# Minibinder variants against a bacterial transcriptional regulatory protein

The target is a bacterial transcriptional regulatory protein, or possibly one domain of it.

Target sequence: MKSIRLLIVEDDRQIAEIQRRFVERLDAVELCGIAHTLADARDQIDVLQPDLVLLDVYFPDGSGLELLRELRAGDSPSDVILITAAKEVDTLRSALRGGVFDYILKPLVFERLQAAIQRYRQHLETLDSLNNVAQEEVDALLPRSQPEPTSESASRLPKGIDPLTLDKIRDVVKAPGDWSAEAVGQEIGASRTTARRYLEYLVSSEELTAEVTYGSVGRPERRYRAL

Starting binder sequence: SKEEDEEFLRLLVKYYVFFYMPIARMMGIKNEKEFKKIVREEFKEQVKYMDPDFPATDEKFDELYEKLKKENPKKFEEFFEELEKNN

Predicted starting complex, target first:
Amino acid sequence: MKSIRLLIVEDDRQIAEIQRRFVERLDAVELCGIAHTLADARDQIDVLQPDLVLLDVYFPDGSGLELLRELRAGDSPSDVILITAAKEVDTLRSALRGGVFDYILKPLVFERLQAAIQRYRQHLETLDSLNNVAQEEVDALLPRSQPEPTSESASRLPKGIDPLTLDKIRDVVKAPGDWSAEAVGQEIGASRTTARRYLEYLVSSEELTAEVTYGSVGRPERRYRAL
Amino acid sequence: SKEEDEEFLRLLVKYYVFFYMPIARMMGIKNEKEFKKIVREEFKEQVKYMDPDFPATDEKFDELYEKLKKENPKKFEEFFEELEKNN
């Protein structure tokens, strides 16, 4: 099984070090480089031909979205996982529909990165196993069928809330019953803390209600329910 | 190495604490005790998933948190004032 050759593109050297340490713990991933500017990223992508690029949005020398557009326009074979902050969500809505395999909302958490990489590995394995299948079956399996964000509510989303993840959580909590942050996190591949962040936003926006219930011994917990 | 691992844990605590500070109110956090609890659980989960042999203990987080607070006293003071105002 071939290792995924991954390039980190992150201007903050301390955050890049965190990303490096996270990537070192991933199965079947080889870190092939780290770029701290978009100019260096362009050079390294050309030279190293990575399979996958972890790309931050904001850089001193421009926007990571500019690099993404260049890669798509140039038909680069490198796939992109975008790492984004909440303040960029309004601009990102239209950009995300055309260019990325996945995105990760800051703060980068290992669990979320691991899940994204696992999905990417499965995608590559599916493509490899389809060497002998009809083109129509290949087209049906490509990630171009991933849902785009369709909600306009993203226009006022707070820092730390990503509209695609928010929509995933909306879909989870549509099911009857009530939900804990832990259960929602398990469903979307996120930490309890990440899931709580989104659930509390949905409470504040009046899409959910939250109540304190008493579980088995001793500890109240918040439970979330669709309004 | 031990020193590299300690530096990594220090960076990770700094990263999560400073990320969550400006959004704590949106998350429903009302005081420092609740803030520490939530960020501590994030720290422990991520360290445990990454390497179960790392010391992902409450004590290690609290040590690194207090060190960060000593290094950034005005930022923490402003943060707690904001939490109390809107309680």
């Amino acid at each position: 099984m071939k290792s995924i050759r991954l390039l980190i593109v992150e201007d903050d050297r301390q955050i890049a070090e965190i990303q490096r340490r996270f990537v070192e713990r991933l199965d079947a991933v080889e870190l092939c480089g780290i770029a701290h500017t978009l100019a260096d990223a362009r050079d390294q992508i050309d030279v190293l031909q990575p399979d996958l690029v972890l790309l931050d949005v904001y850089f001193p020398d421009g926007s990571g979205l500019e690099l993404l557009r260049e890669l798509r326009a140039g038909d680069s074979p490198s796939d992109v996982i975008l790492i984004t902050a909440a303040k960029e969500v309004d601009t990102l809505r239209s950009a995300l529909r055309g260019g990325v395999f996945d995105y990760i909302l800051k703060p980068l958490v290992f669990e979320r990165l691991q899940a994204a990489i696992q999905r990417y590995r499965q995608h590559l394995e599916t493509l490899d196993s389809l060497n002998n299948v009809a083109q129509e079956e290949v087209d049906a399996l490509l990630p171009r069928s991933q849902p785009e964000p369709t909600s306009e509510s993203a226009s006022r989303l707070p820092k730390g809330i990503d509209p695609l993840t928010l929509d995933k959580i909306r879909d989870v909590v549509k099911a009857p019953g009530d939900w804990s942050a832990e259960a929602v996190g398990q469903e979307i591949g996120a930490s309890r803390t990440t899931a709580r962040r989104y659930l509390e936003y949905l409470v504040s926006s009046e899409e959910l209600t939250a109540e304190v219930t008493y579980g088995s011994v001793g500890r109240p917990e918040r439970r979330y329910r669709a309004l | 190495s031990k020193e590299e691992d300690e530096e990594f844990l220090r960076l990770l605590v700094k990263y999560y604490v400073f990320f969550y500070m400006p959004i704590a109110r949106m998350m429903g956090i009302k005081n420092e005790k609740e803030f520490k609890k939530i960020v501590r659980e994030e720290f422990k989960e991520q360290v445990k998933y990454m390497d179960p042999d790392f010391p992902a203990t409450d004590e290690k987080f609290d040590e690194l948190y207090e060190k960060l607070k000593k290094e950034n006293p005005k930022k923490f003071e402003e943060f707690f004032e904001e939490l109390e105002k809107n309680n």

All structures and effects on binding are computed rather than measured, and may be mistaken.

## 1. L11M + M27K

With L11M + M27K, predicted binding is essentially unchanged from the starting design, which remains the reference. In the binder's first helix, Leu11 lies against target Gln14, Glu17 and Ile18, whereas Met11 reaches only Gln14 and Glu17. Binder loop residue Met27 rests on target Arg197, but Lys27 finds no stable partner. The binder also shifts, gaining a hydrogen bond from its Tyr49 to target Glu111 and losing the salt bridge from its Asp5 to target Arg21, among other changes that may cancel.

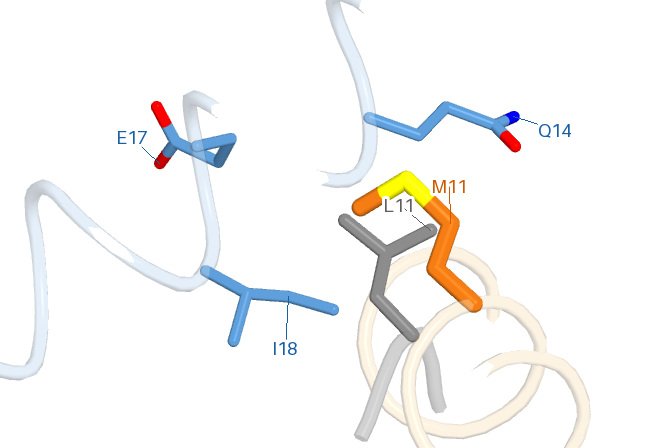
L11M beside target Gln14, Glu17 and Ile18, with the old side chain in gray, the new one in orange and target residues in blue. These views use one predicted model apiece and draw its polar contacts as dashes; the description keeps to bonds found in a majority of the models.

## 2. Y16R + Y49L

The calculation strongly disfavors Y16R + Y49L. In the reference, binder Tyr16 contacts target Pro107 and Val109 and hydrogen bonds to the Leu108 backbone, while Tyr49, in the binder's second helix, lies against target Phe110 and Glu111. The variant cannot be placed reliably on the target. Removing aromatic rings from both helices and introducing a charge beside a nonpolar loop is a plausible cause, but the two mutations cannot be judged separately.

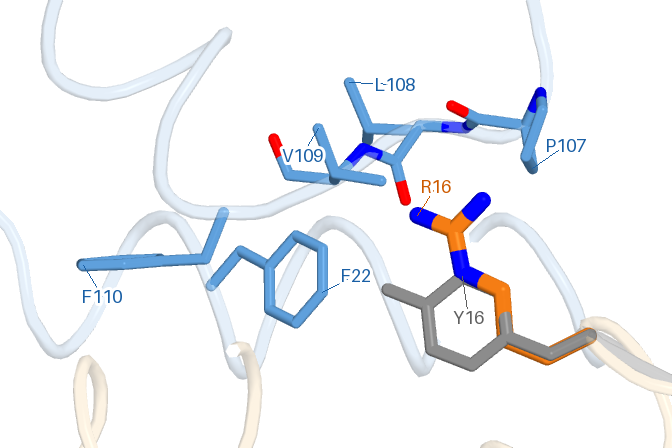
Y16R, overlaid on the reference pose, with target Phe22, Pro107, Leu108, Val109 and Phe110.

## 3. Y15P + E42Q

Y15P + E42Q ranks far worse than the reference. Binder Tyr15 normally sits among target Ile15, Ile18, Pro107 and Leu108 and hydrogen bonds to the Leu108 backbone, and binder Glu42 touches target Thr193. No dependable binding arrangement emerges for the variant. Proline removes both ring and hydroxyl and tends to disrupt helices, making it the likelier cause, although E42Q may contribute.

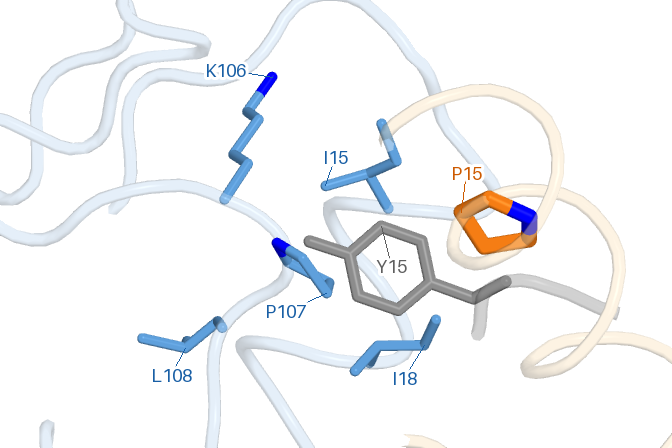
Y15P among target Ile15, Ile18, Lys106, Pro107 and Leu108.

## 4. L11M

On its own, L11M is predicted to weaken binding. Methionine retains leucine's contacts with target Gln14, Glu17 and Ile18, so the local contacts do not explain the result. Elsewhere, despite some new hydrogen bonds, binder Tyr16 separates from target Val109, binder Met50 leaves target Phe110, and binder Asp51 loses its salt bridge to target Arg25. Comparison with variant 1 suggests that M27K offsets the cost there.

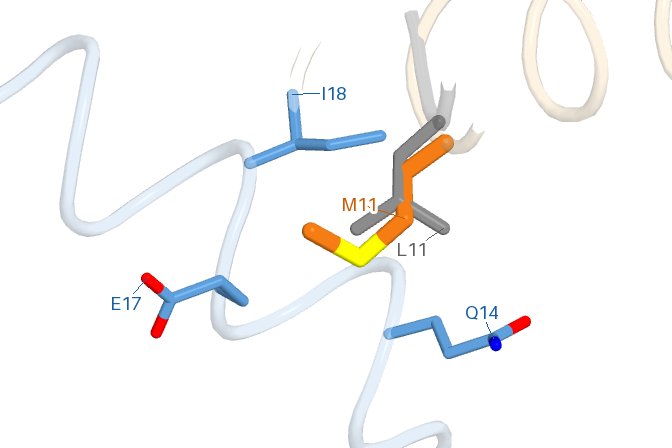
L11M with target Gln14, Glu17 and Ile18.

## 5. L12V

Predicted binding is greatly improved by L12V, and this variant becomes the reference. Leu12, in the binder's first helix, touches target Ile18 and Phe22, while the shorter valine touches only Ile18. The binder repositions, bringing its second-helix residues Gln46 and Tyr49 onto target Phe22 and its Phe8 against target Glu17. Polar links from binder Glu4 and Asp5 to target Arg21, and from binder Lys14 to target Gln14, are lost. The smaller side chain may let the second helix close over Phe22, giving nonpolar packing that outweighs those links.

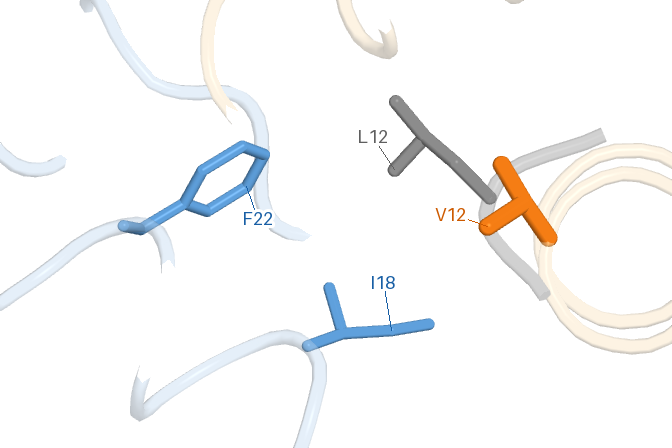
L12V next to target Ile18 and Phe22.

## 6. F19G + E45K

F19G + E45K is favored by the calculation, and both mutations are carried forward. Binder Phe19 contacts target Ile15, Lys106 and Pro107, whereas glycine only grazes the latter two. In the second helix, binder Glu45 places a negative charge near target Glu111; Lys45 instead lies against that residue and forms a salt bridge. Replacing repulsion with attraction is an appealing explanation, but this pair does not show which mutation supplies the gain.

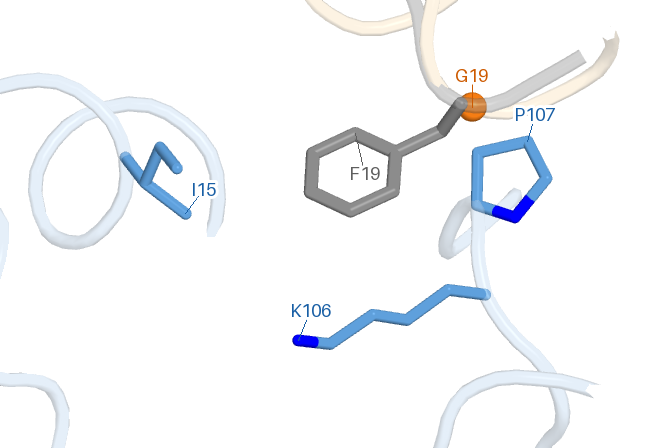
F19G near target Ile15, Lys106 and Pro107.

## 7. Q46V + Y49V

The combination Q46V + Y49V is predicted to be damaging. Binder Gln46 contacts target Phe22 and Val109 and hydrogen bonds to Glu111 and the Phe110 backbone; Val46 keeps only the Phe22 contact. At binder position 49, valine still reaches target Arg25 and Phe110 but loses tyrosine's contacts with Phe22 and Glu111. The salt bridge from binder Lys45 also disappears. Short, nonpolar side chains seem poorly suited to a patch that offers hydrogen bonds alongside aromatic surface.

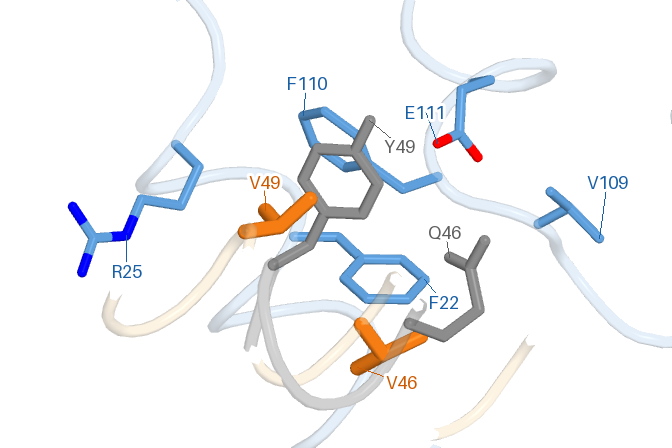
Q46V and Y49V with target Phe22, Arg25, Val109, Phe110 and Glu111.

## 8. F8D + Y16I

Predicted binding is sharply reduced by F8D + Y16I. In the reference, binder Phe8 covers target Ile18 and Arg21, and binder Tyr16 rests on target Pro107 while hydrogen bonding to the Leu108 backbone. The variant's placement is too uncertain to assign new contacts. Aspartate is a poor partner for nonpolar Ile18, and an isoleucine side chain cannot donate a hydrogen bond, so either mutation or both could be responsible.

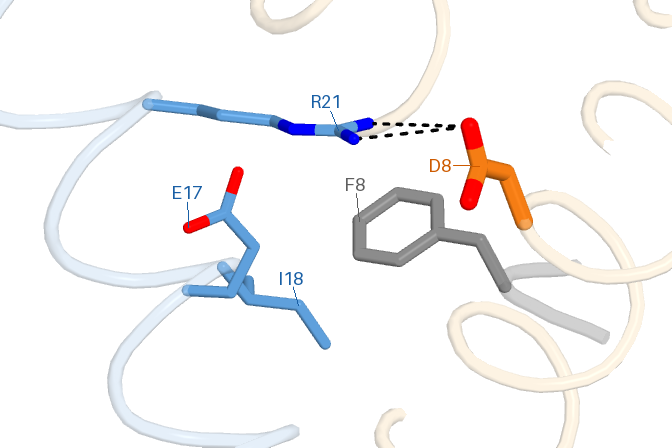
F8D beside target Glu17, Ile18 and Arg21.

## 9. L11A + F54L

L11A + F54L ranks better and becomes the new reference. Binder Leu11 touches target Gln14 and Ile18, while alanine retains only Gln14. In the binder loop, residue 54 makes only marginal contact with target Arg21 as either phenylalanine or leucine. No added contact accounts for the improvement. Alanine's strong helix preference may help, but its effect is not separated from that of F54L.

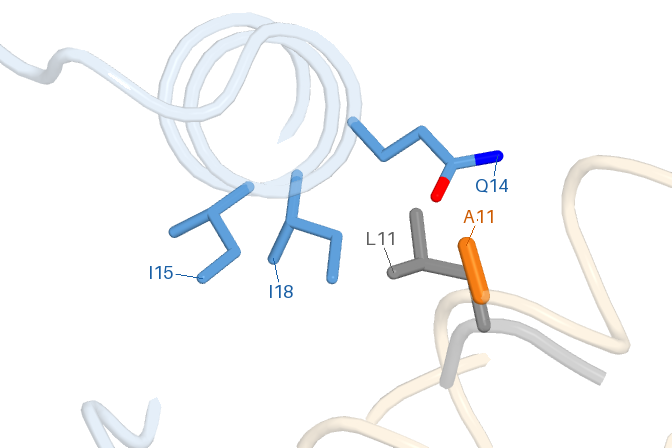
L11A with target Gln14, Ile15 and Ile18.

## 10. Y16F + K70E

Y16F + K70E is predicted to be tolerated, with no clear gain, so the reference is retained. Binder Phe16 stays against target Pro107 but lacks the hydroxyl that bonds to the Leu108 backbone. Position 70, in the binder's third helix, has no persistent target contact with either charge. Unless the mutations compensate for each other, the ring at position 16 matters more than its hydrogen bond.

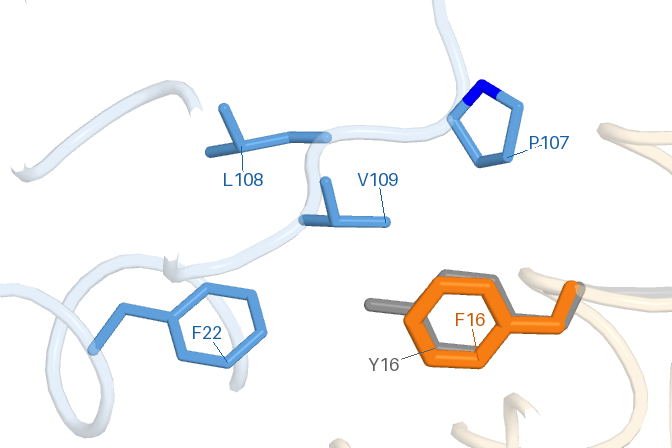
Y16F near target Phe22, Pro107, Leu108 and Val109.

## 11. K45E + M50I

K45E + M50I ranks about level with the reference and is not adopted. Returning binder position 45 to glutamate exchanges the salt bridge with target Glu111 for a like-charge approach. Binder Ile50 preserves methionine's packing against target Ile18, Arg21 and Phe22, but not the backbone hydrogen bond to Arg25. New contacts may compensate: binder Tyr20 and Ile38 meet target Thr193, and binder Glu34 forms a salt bridge with target Arg196. Alternatively, the lost interactions may contribute little.

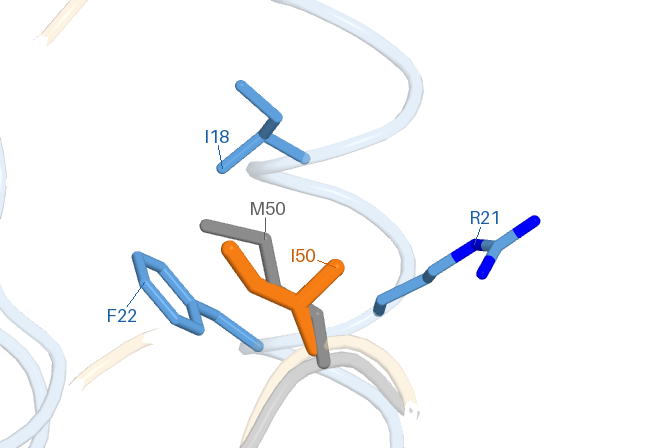
M50I, with the reference binder overlaid on the new pose, beside target Ile18, Arg21 and Phe22.

## 12. Q46V

The single mutation Q46V is strongly disfavored by the calculation. Valine still touches target Phe22 but gives up the Val109 contact and the hydrogen bonds to Glu111 and the Phe110 backbone. One helical turn away, binder Tyr49 also loses its hold on target Phe22 and Glu111. Glutamine therefore appears both to anchor the second helix through its amide and to help seat the neighboring tyrosine.

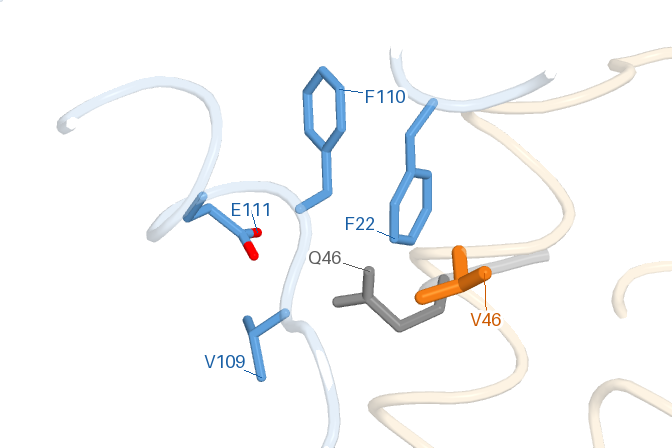
Q46V facing target Phe22, Val109, Phe110 and Glu111.

## 13. M50F

M50F reduces predicted binding. Binder Phe50 keeps contact with target Arg21 and Phe22 but loses Ile18 and the backbone hydrogen bond to Arg25. Binder Tyr49 also comes away from target Phe22. A broad, rigid ring probably fits this site less well than an aliphatic chain, even though both are hydrophobic.

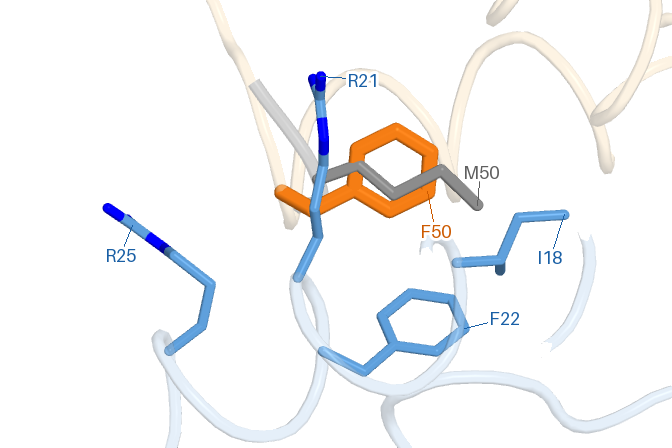
M50F among target Ile18, Arg21, Phe22 and Arg25.

## 14. K45I

K45I leaves predicted binding about the same, and the reference keeps lysine. Binder Ile45 scarcely reaches target Glu111 and cannot form lysine's salt bridge. That bridge thus seems dispensable in this background, which cautions against crediting it with the gain in variant 6.

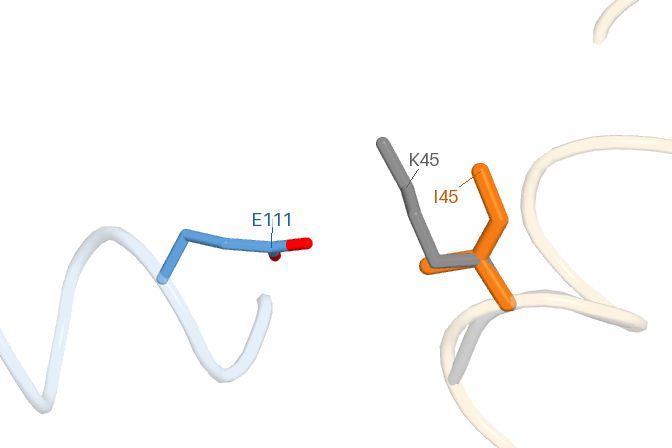
K45I opposite target Glu111.

## 15. Q46H

Q46H is predicted to weaken binding. Histidine lies against target Phe22, Val109 and Phe110 but does not reproduce glutamine's hydrogen bonds. Binder Tyr49 again loses target Phe22, and binder Glu42 moves away from target Val109 and Glu111. Together with Q46V, this suggests that packing is insufficient here and that the reach and geometry of the glutamine amide matter.

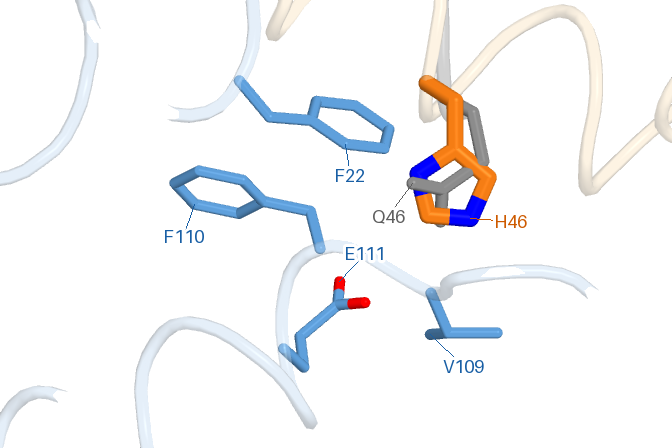
Q46H with target Phe22, Val109, Phe110 and Glu111.

## 16. F8E + Y16F

The F8E + Y16F variant ranks worse. Binder Glu8 forms a salt bridge with target Arg21 in place of phenylalanine's packing across Glu17, Ile18 and Arg21. Binder Phe16 keeps target Pro107 without the bond to Leu108, and binder Tyr49 loses target Phe22. Because Y16F is tolerated in variant 10, F8E is the more probable cause, implying that a charge pair does not make up for the ring's nonpolar surface.

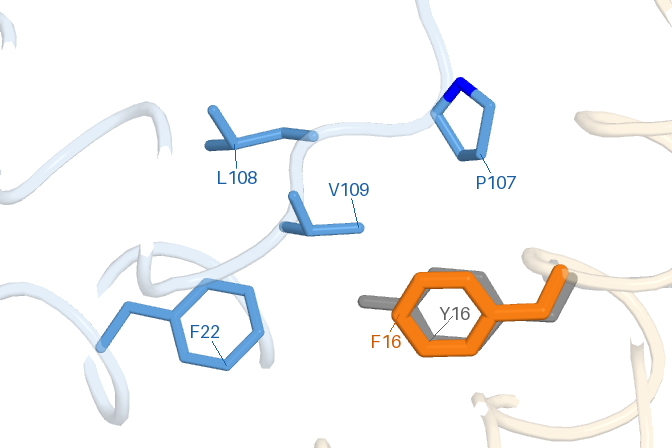
Y16F alongside target Phe22, Pro107, Leu108 and Val109.

## 17. M50L

The calculation is roughly neutral toward M50L, and the reference stands. Like methionine, binder Leu50 contacts target Ile18, Arg21 and Phe22 and keeps the backbone hydrogen bond to Arg25, consistent with a site that accepts several aliphatic shapes. The salt bridge between binder Lys45 and target Glu111 is lost, again without evident cost.

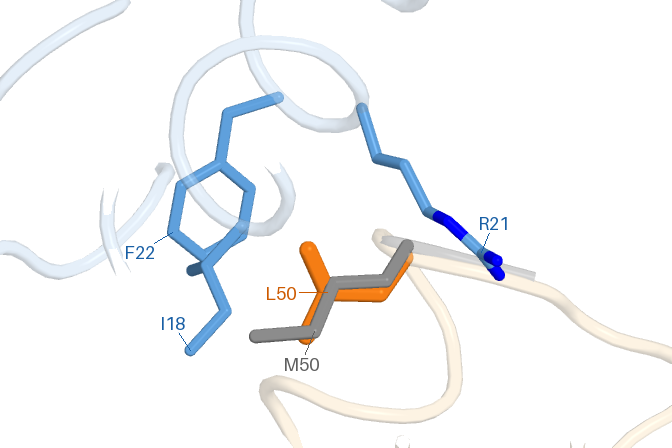
M50L against target Ile18, Arg21 and Phe22.

## Final design and target preferences

The best design overall is variant 9, which carries L11A + L12V + F19G + E45K + F54L. It ranks far better than the starting design, and its interface is predicted with confidence.

Final binder sequence: SKEEDEEFLRAVVKYYVFGYMPIARMMGIKNEKEFKKIVREEFKKQVKYMDPDLPATDEKFDELYEKLKKENPKKFEEFFEELEKNN

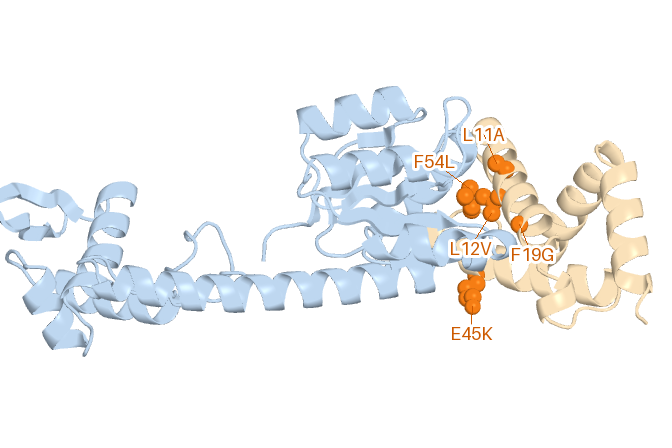
The final complex, with the target in pale blue, the binder in pale orange and side chains that differ from the start as orange spheres.

The predictions favor a binder whose first two helices cover target Ile18 and Phe22 and hydrogen bond to the stretch from Leu108 to Glu111. On the binder's first helix, they favor aromatic residues at positions 8, 15 and 16, although this evidence comes from paired mutations. Phe8 covers target Ile18 and Arg21, Tyr15 spans target Ile18 and the Pro107 loop, and position 16 appears to accept tyrosine or phenylalanine. At position 12, valine is strongly preferred to the larger leucine. Small residues at 11 and 19 occur in favored pairs, but their individual contributions are unresolved.

On the binder's second helix, the predictions favor glutamine at 46, with its hydrogen bonds to target Glu111 and the Phe110 backbone. Tyrosine appears well suited to 49, though it is only replaced alongside other mutations. Position 50 suits an aliphatic residue such as methionine, leucine or probably isoleucine, while position 45 does not require a salt bridge. Binder substitutions to avoid are valine or histidine at 46, phenylalanine at 50 and methionine alone at 11, and probably also acidic residues at 8, proline at 15 and nonaromatic residues at 16.